Side chains at the interface of a minibinder and a helical bundle

The target is a bacterial four helix bundle protein. Its sequence: MIESKNDLRERTTEFALRIVRMYTQLPKTTAAQTLGKQVLRSGTSVGAQFRESQRAKSDADFINKLEGCLQEADETAYWLELLAKAGIVPVQRLEALRKETDEIIAILVTIATKVKKRVGKK

The starting design, an 87-residue minibinder: NERVKGKTSDKDLTKEEKKDKFDMLGDIYLRMGGVRKGGVSKEELEELKALIDKILAKYGSVMTPESANYLREMAEEVQRLIEEKSQ

Structure prediction before any mutation:
């Protein structure tokens, strides 16, 4: 079945690609590469974890997998903050990516909350 | 009251407006998951279309072009599905 490209699966895939592109443009210094590899792993894992949540076998399993996705997104926000505050990447260059990270976190929190309420109200 | 006047960035929204925006986004993305699984009624699709149109009207000016475009493309897909169920 051909799946729609207009949902959170696509959005988190595009997010991962932006993380990869940012990584390839980092300085080759040890600090930039060490922190960059951290953000590369966590940032690309957001979409992978989200896709796992789409195959959840129950609402409880779905919530658990979304929380894993949220943990990766929150970790990504931290590494991006650190890259900016350490002066490795100019703050202006990371502004859009950090904003998108925060939006993804907010959306995931909201989805998890709605599903928890649905389960608790039955 | 359909549009947040003069606001062009998410930073300009009140706490209540941010909560409202993300509540609508969460609903939209959750409902889209249901669309992918199938079994969504025409009425559910119409509700989803209305919600997407509402968030674009109310908050489109504070969204990045990319985010707004994702929603417009969703609206088009949902509209096609509504038309399919009307045949």
């Amino acid at each position: 079945m051909i799946e729609s490209k207009n949902d959170l699966r696509e959005r988190t895939t595009e997010f991962a690609l932006r993380i990869v592109r940012m990584y390839t443009q980092l300085p080759k210094t040890t600090a930039a590469q060490t922190l960059g590899k951290q953000v590369l792993r966590s940032g690309t894992s957001v979409g992978a974890q989200f896709r796992e949540s789409q195959r959840a076998k129950s609402d409880a399993d779905f919530i658990n997998k979304l929380e894993g996705c949220l943990q990766e997104a929150d970790e990504t926000a931290y590494w991006l903050e650190l890259l900016a505050k350490a002066g490795i990447v100019p703050v202006q260059r990371l502004e859009a990516l950090r904003k998108e990270t925060d939006e993804i976190i907010a959306i995931l929190v909201t989805i998890a909350t709605k599903v928890k309420k649905r389960v608790g109200k039955k | 009251n359909e549009r947040v006047k003069g606001k062009t960035s998410d930073k300009d929204l009140t706490k209540e407006e941010k909560k409202d925006k993300f509540d609508m986004l969460g609903d939209i993305y959750l409902r889209m998951g249901g669309v992918r699984k199938g079994g969504v009624s025409k009425e559910e699709l119409e509700e989803l279309k209305a919600l997407i149109d509402k968030i674009l009207a109310k908050y489109g000016s504070v969204m990045t072009p990319e985010s707004a475009n994702y929603l417009r493309e969703m609206a088009e897909e949902v509209q096609r599905l509504i038309e399919e169920k009307s045949q």

The target's site combines a polar N-terminal loop, a charged helical stretch around Arg11, and a helical face where hydrophobic Ile107, Ile111 and Val115 lie among charged residues. The binder meets it mainly through helices 1 and 3. All structures and binding outcomes here are predictions, with no measured affinities behind them. Each variant is compared with the working design, the best one so far, and all mutations are in the binder.

1. Q: What does Y29V, in helix 1, do? A: Predicted binding is greatly reduced. Tyr29 rests against the target's Asp7, Leu8 and Ile107 and hydrogen bonds to Arg11. With valine, no reliable complex emerges, probably because it has neither the ring's reach nor its hydroxyl.

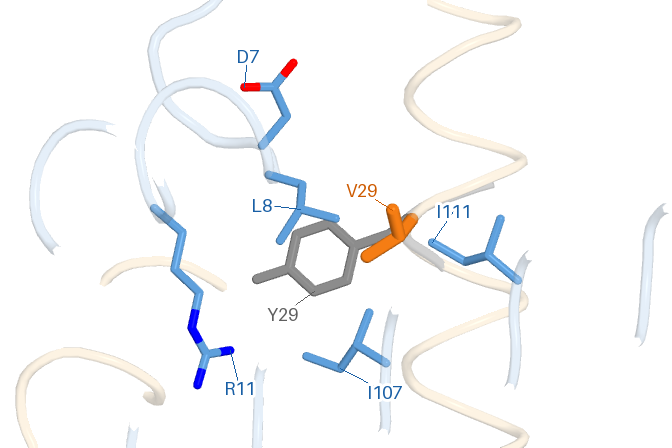
Y29V overlaid on the earlier pose, with the old side chain gray, the new one orange, and target residues including Leu8, Arg11 and Ile107 blue. The close-ups each come from a single predicted structure, whose polar contacts are dashed; some don't hold up in repeat predictions, and the text doesn't count them.

2. Q: How does F22K, in helix 1, fare? A: Predicted binding is improved, and this becomes the working design. Phe22 touches the target's Glu103, Ala106 and Ile107, while lysine keeps only Ala106. Meanwhile the binder's Leu25 gains contact with Glu103, and its Asp10 no longer sits near that like charge. A polar side chain may suit this partly charged spot better than a ring.

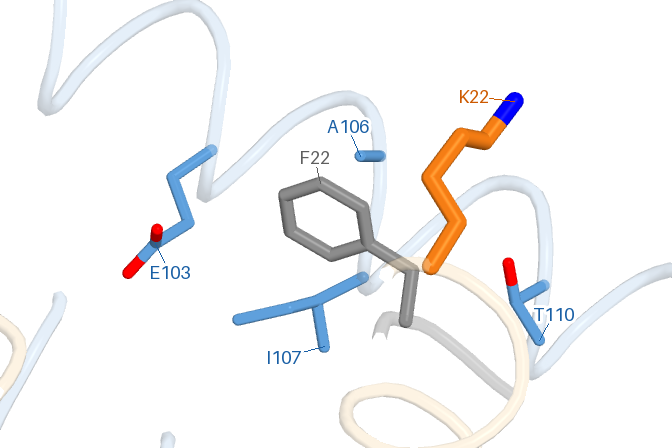
F22K beside target Glu103, Ala106, Ile107 and Thr110.

3. Q: What follows from R36Q, in helix 1? A: The variant is a much poorer predicted binder. Arg36 forms a salt bridge with the target's Asp7 and lies against Arg9 despite their like charge. The variant cannot be placed with confidence, plausibly because neutral glutamine gives up the bridge.

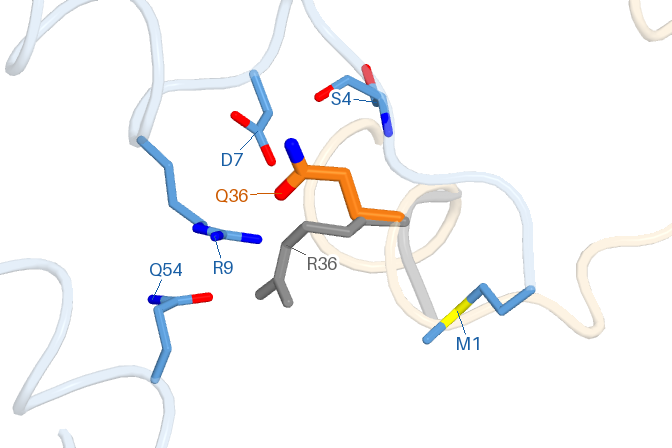
R36Q overlaid on the earlier pose, near target Ser4, Asp7 and Arg9.

4. Q: And R36D, at the same position? A: Predicted binding is sharply reduced, with no dependable pose. Aspartate is short and would likely repel the target's Asp7. Together with glutamine, it suggests that this position needs length and positive charge.

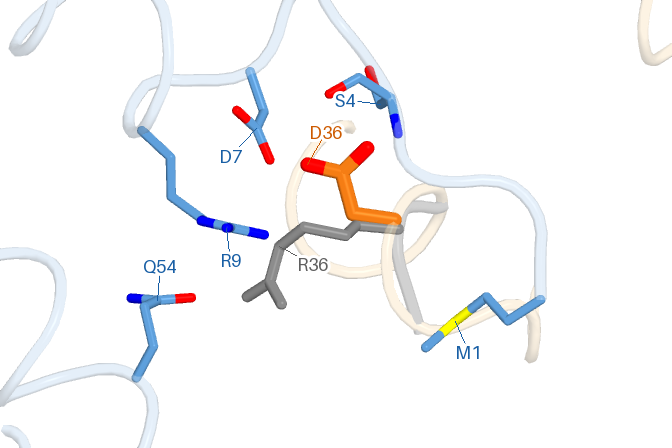
R36D overlaid on the earlier pose, near target Ser4, Asp7 and Arg9.

5. Q: What happens with L30E/M32T, both in helix 1? A: Predicted binding is greatly reduced. Leu30 covers the target's Ile111, Lys114 and Val115. Glutamate keeps Lys114 and gains a salt bridge to Arg118, but loses the hydrophobic partners. Position 32 shifts from grazing the target's Ser4 and Asn6 to grazing Asp7. Lost hydrophobic packing is a plausible cause, though neither mutation is tested alone.

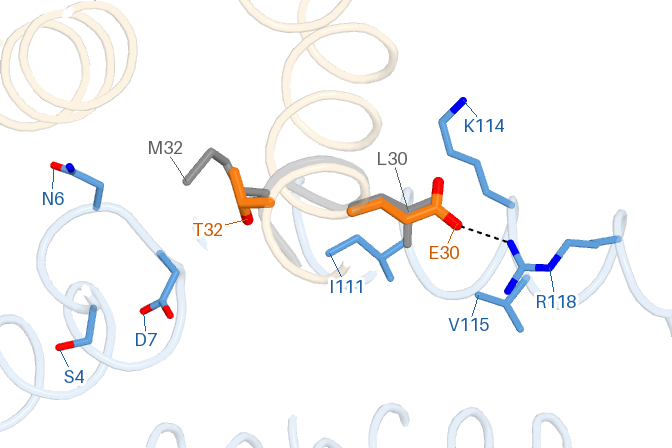
L30E/M32T with target residues including Asp7, Ile111, Lys114, Val115 and Arg118.

6. Q: How does G26E, in helix 1, compare? A: It gives a far poorer predicted binder. Gly26 lies just within reach of the target's Ile107, Thr110, Ile111 and Lys114. Glutamate leaves the docking uncertain, perhaps because this partly hydrophobic gap has no room for a charged side chain.

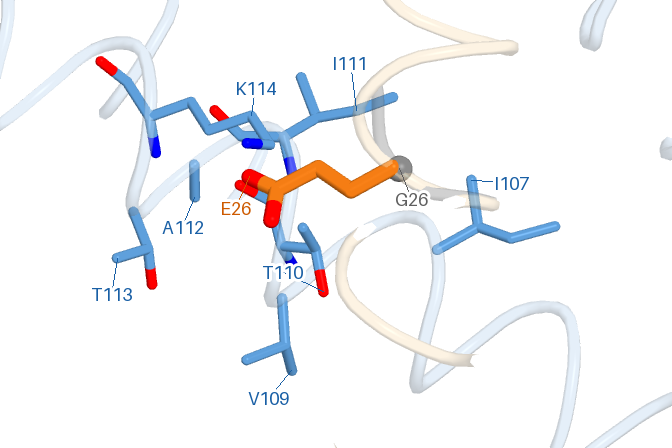
G26E overlaid on the earlier pose, facing target Ile107, Thr110, Ile111 and Lys114.

7. Q: What is the effect of K21R/D27I, in helix 1? A: Predicted binding is strongly reduced. Lys21 forms a salt bridge with the target's Glu103, and Asp27 lies against its Lys114. The variant has no trustworthy pose. Arginine keeps a charge whereas isoleucine removes one, but either mutation could be responsible.

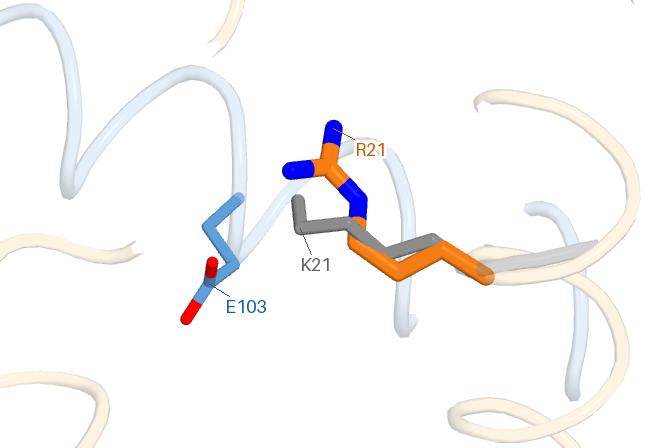
K21R overlaid on the earlier pose, beside target Glu103.

8. Q: What about M32L, in helix 1? A: This is a much poorer predicted binder. Met32 only brushes the target's Ser4 and Asn6, yet similarly hydrophobic leucine yields no convincing complex. The contacts do not explain the loss.

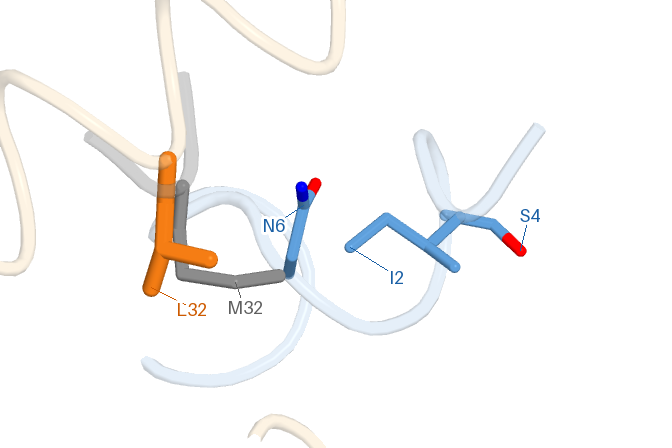
M32L near target Ile2, Ser4 and Asn6.

9. Q: What does E77D, in helix 3, do? A: Predicted binding is improved, and the mutation is carried forward. Like glutamate, aspartate touches the target's Ser4 and hydrogen bonds to Ser4 and Asn6, but it also bonds to the backbone of Lys5. The shorter side chain seems to position its carboxylate better against this loop.

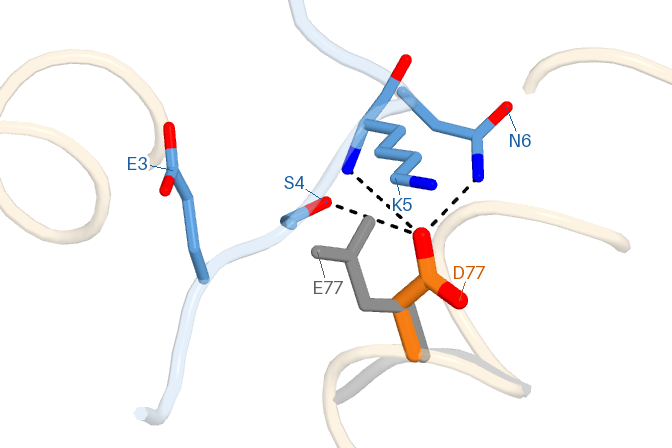
E77D beside target Glu3, Ser4, Lys5 and Asn6.

10. Q: How does G33I/Y70W, in helices 1 and 3, fare? A: It is a better predicted binder, and both mutations join the working design. Gly33 has no steady partner, whereas isoleucine reaches the target's Phe50. Tyr70 rests on the target's Arg11, and the larger tryptophan also covers Asn6, Glu10 and Glu14. Elsewhere, binder Leu30 gains contact with target Val115, and binder Glu73 with Asn6. Fuller packing probably helps, but the credit cannot be divided.

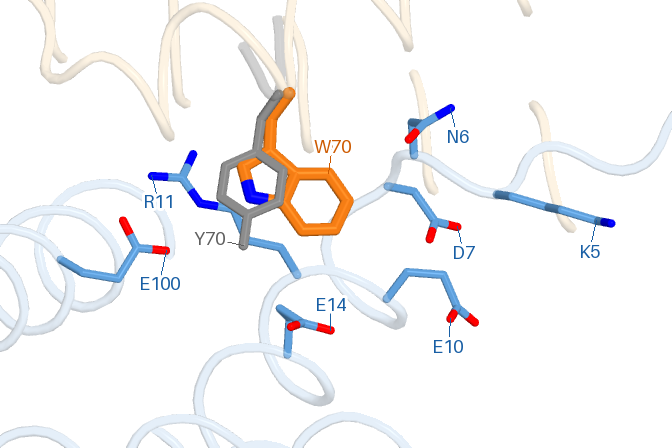
Y70W with target residues including Asn6, Glu10, Arg11 and Glu14.

11. Q: What follows from S67H, in helix 3? A: Predicted binding is greatly reduced. In the working design, Ser67 hydrogen bonds to the target's Glu103. With histidine the binder finds no reliable placement, perhaps because the ring is too bulky for the space a hydroxyl fills.

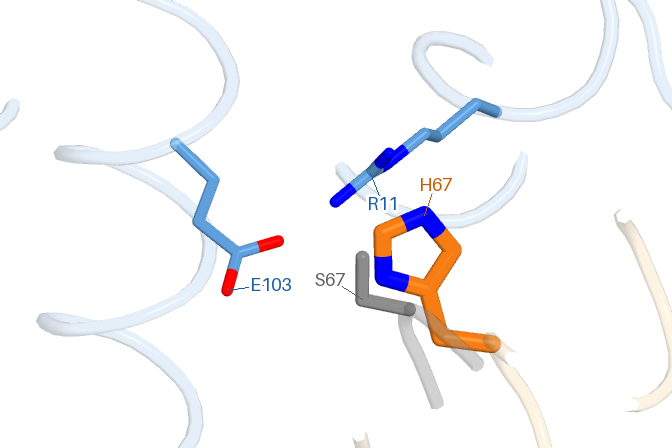
S67H near target Arg11 and Glu103.

12. Q: How does K22N, in helix 1, compare? A: Predicted binding is essentially unchanged, so Lys22 stays. Asparagine also touches the target's Ala106. Binder Asp77 gains packing against target Asn6, while binder Arg80 loses target Ile2. Positive charge therefore appears unnecessary at position 22.

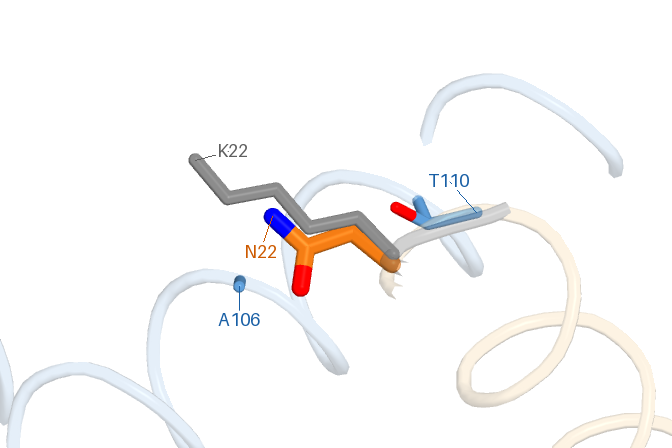
K22N beside target Ala106 and Thr110.

13. Q: What happens with W70E, in helix 3? A: A far poorer predicted binder results. Tryptophan spans the target's Asn6, Glu10, Arg11 and Glu14, but glutamate retains only Asn6. Binder Met32 and Thr64 also lose contacts, and Glu73 trades packing on Asn6 for a hydrogen bond. The likely costs are losing the broad ring and placing an acid near the target's glutamates.

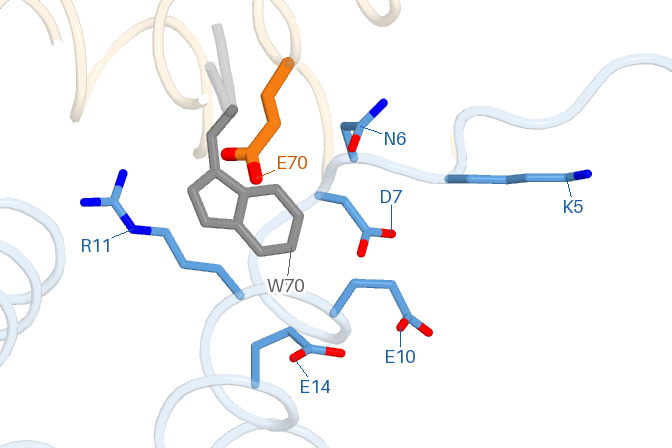
W70E with target residues including Asn6, Glu10, Arg11 and Glu14.

14. Q: What is the effect of L25W/Y29R, in helix 1? A: Predicted binding is sharply reduced. Leu25 lies against the target's Glu103 and Ile107, and Tyr29 also meets Ile107 while bonding to Arg11. No credible pose remains. Tryptophan may crowd the interface and arginine may repel Arg11, but their effects are not separated.

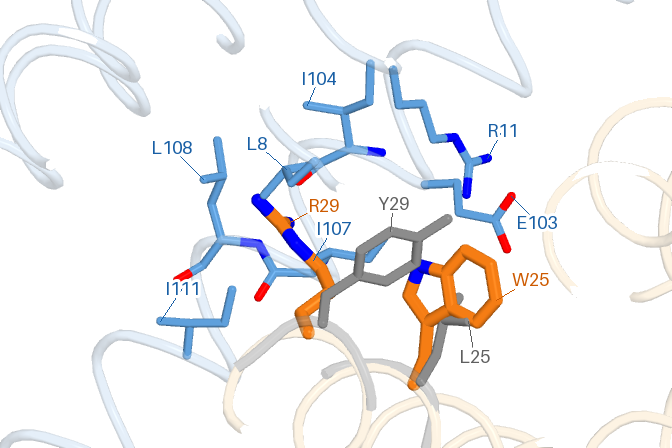
L25W/Y29R overlaid on the earlier pose, near target Leu8, Arg11, Glu103 and Ile107.

15. Q: And Y29E? A: Predicted binding is greatly reduced. Glutamate could in principle pair with the target's Arg11, yet the complex is uncertain. Like valine and arginine, it lacks the aromatic ring, which appears important for packing against the target's Leu8 and Ile107.

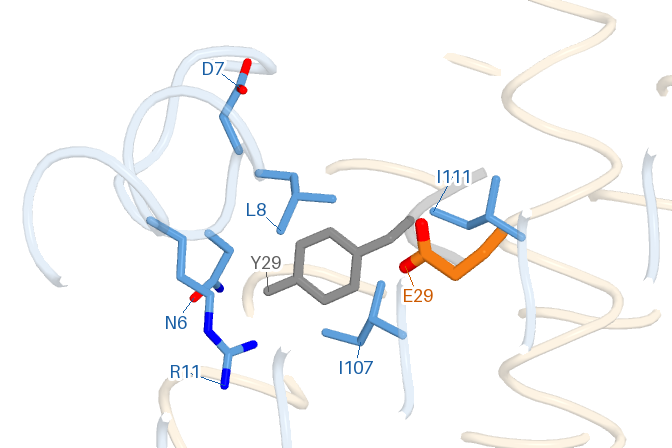
Y29E with target residues including Asp7, Leu8, Arg11 and Ile107.

16. Q: What does I33T/S67K, in helices 1 and 3, do? A: The variant is a much poorer predicted binder, with no well-defined pose. Threonine offers less hydrophobic surface than Ile33 to the target's Phe50. Lysine could pair with the target's Glu103, Ser67's partner, but like histidine it may be too large. Either mutation could account for the loss.

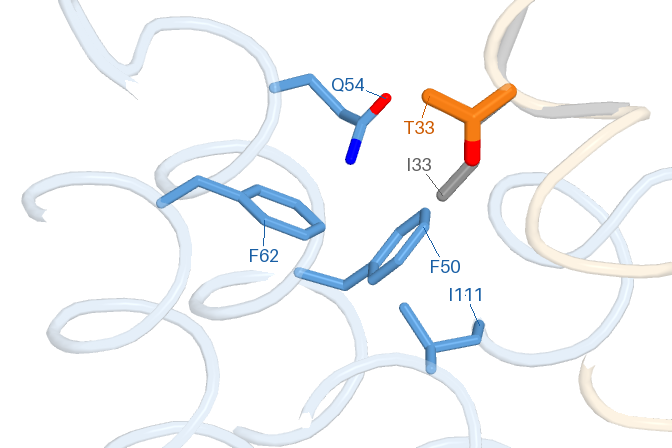
I33T overlaid on the earlier pose, near target Phe50, Gln54, Phe62 and Ile111.

17. Q: How does E73Y, in helix 3, fare? A: Predicted binding is about the same, and Glu73 is kept. Both side chains rest on the target's Asn6, so the ring seems to add little. Binder Thr64 and Leu81 lose contact with target Lys99 and Ile2, respectively, at no evident cost.

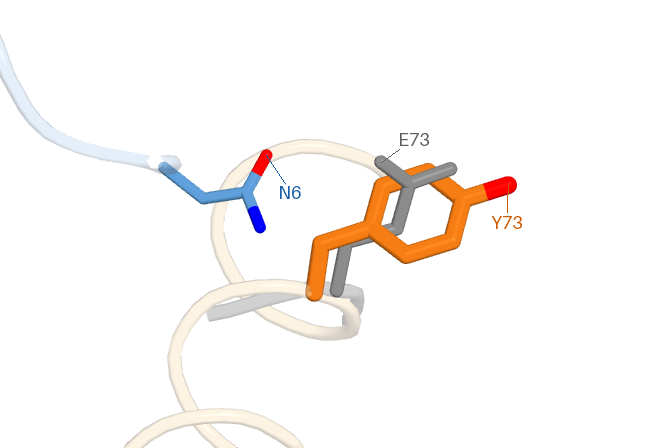
E73Y beside target Asn6.

18. Q: What about E84D, in helix 3? A: It leaves predicted binding roughly unchanged, and Glu84 stays. Glutamate only skims the target's Met1 and Ile2, aspartate makes no lasting contact, and binder Arg80 loses Ile2. The position appears peripheral.

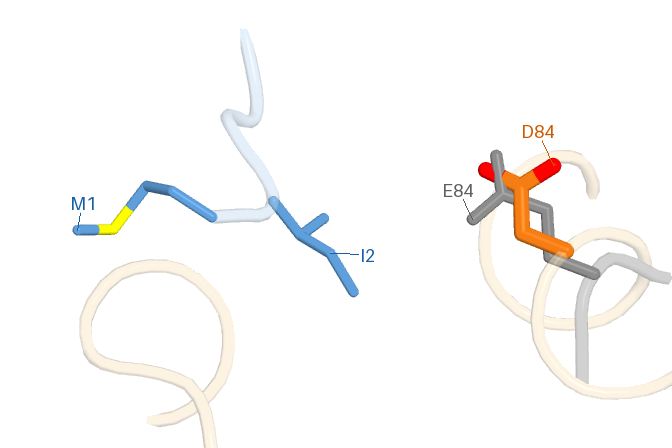
E84D near target Met1 and Ile2.

The best design overall is variant 10, which carries F22K/G33I/Y70W/E77D. It is a far better predicted binder than the start, with a confidently modelled interface. Its sequence: NERVKGKTSDKDLTKEEKKDKKDMLGDIYLRMIGVRKGGVSKEELEELKALIDKILAKYGSVMTPESANWLREMAEDVQRLIEEKSQ

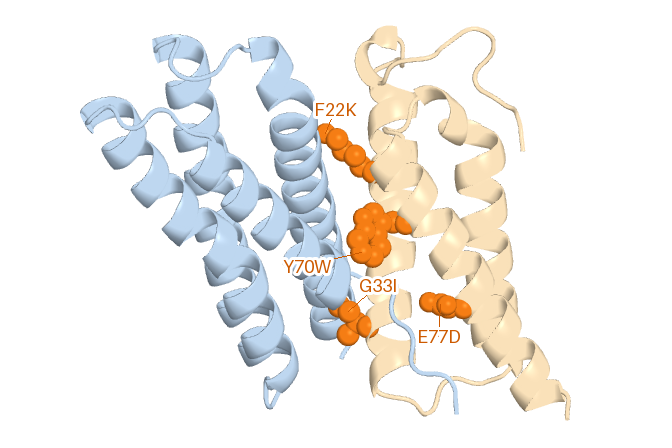
The final complex, with the target pale blue, the binder pale orange, and the side chains changed by F22K/G33I/Y70W/E77D as orange spheres.

On binder helix 1, the predictions favor a hydrophobic face. Tyr29 packs against the target's Leu8 and Ile107 while bonding to Arg11. Around it, Leu25, Leu30 and Ile33 meet the target's Ile107, Ile111, Val115 and Phe50, though these positions are tested only in paired mutations. Position 36 favors long, positive arginine, which in the final design forms salt bridges with the target's Glu3, Asp7 and Glu10. Position 22 suits a polar residue, charged or neutral.

On helix 3, the predictions favor a broad aromatic at 70 over the target's Arg11, a small hydrogen-bonding serine at 67, and a short acid at 77 against the N-terminal loop. Positions 73 and 84 tolerate the changes tried. The predictions argue against glutamate in place of Gly26 or the rings at 29 and 70, against removing Arg36's positive charge, and against bulk at 67. They also favor keeping Met32, where even leucine is costly.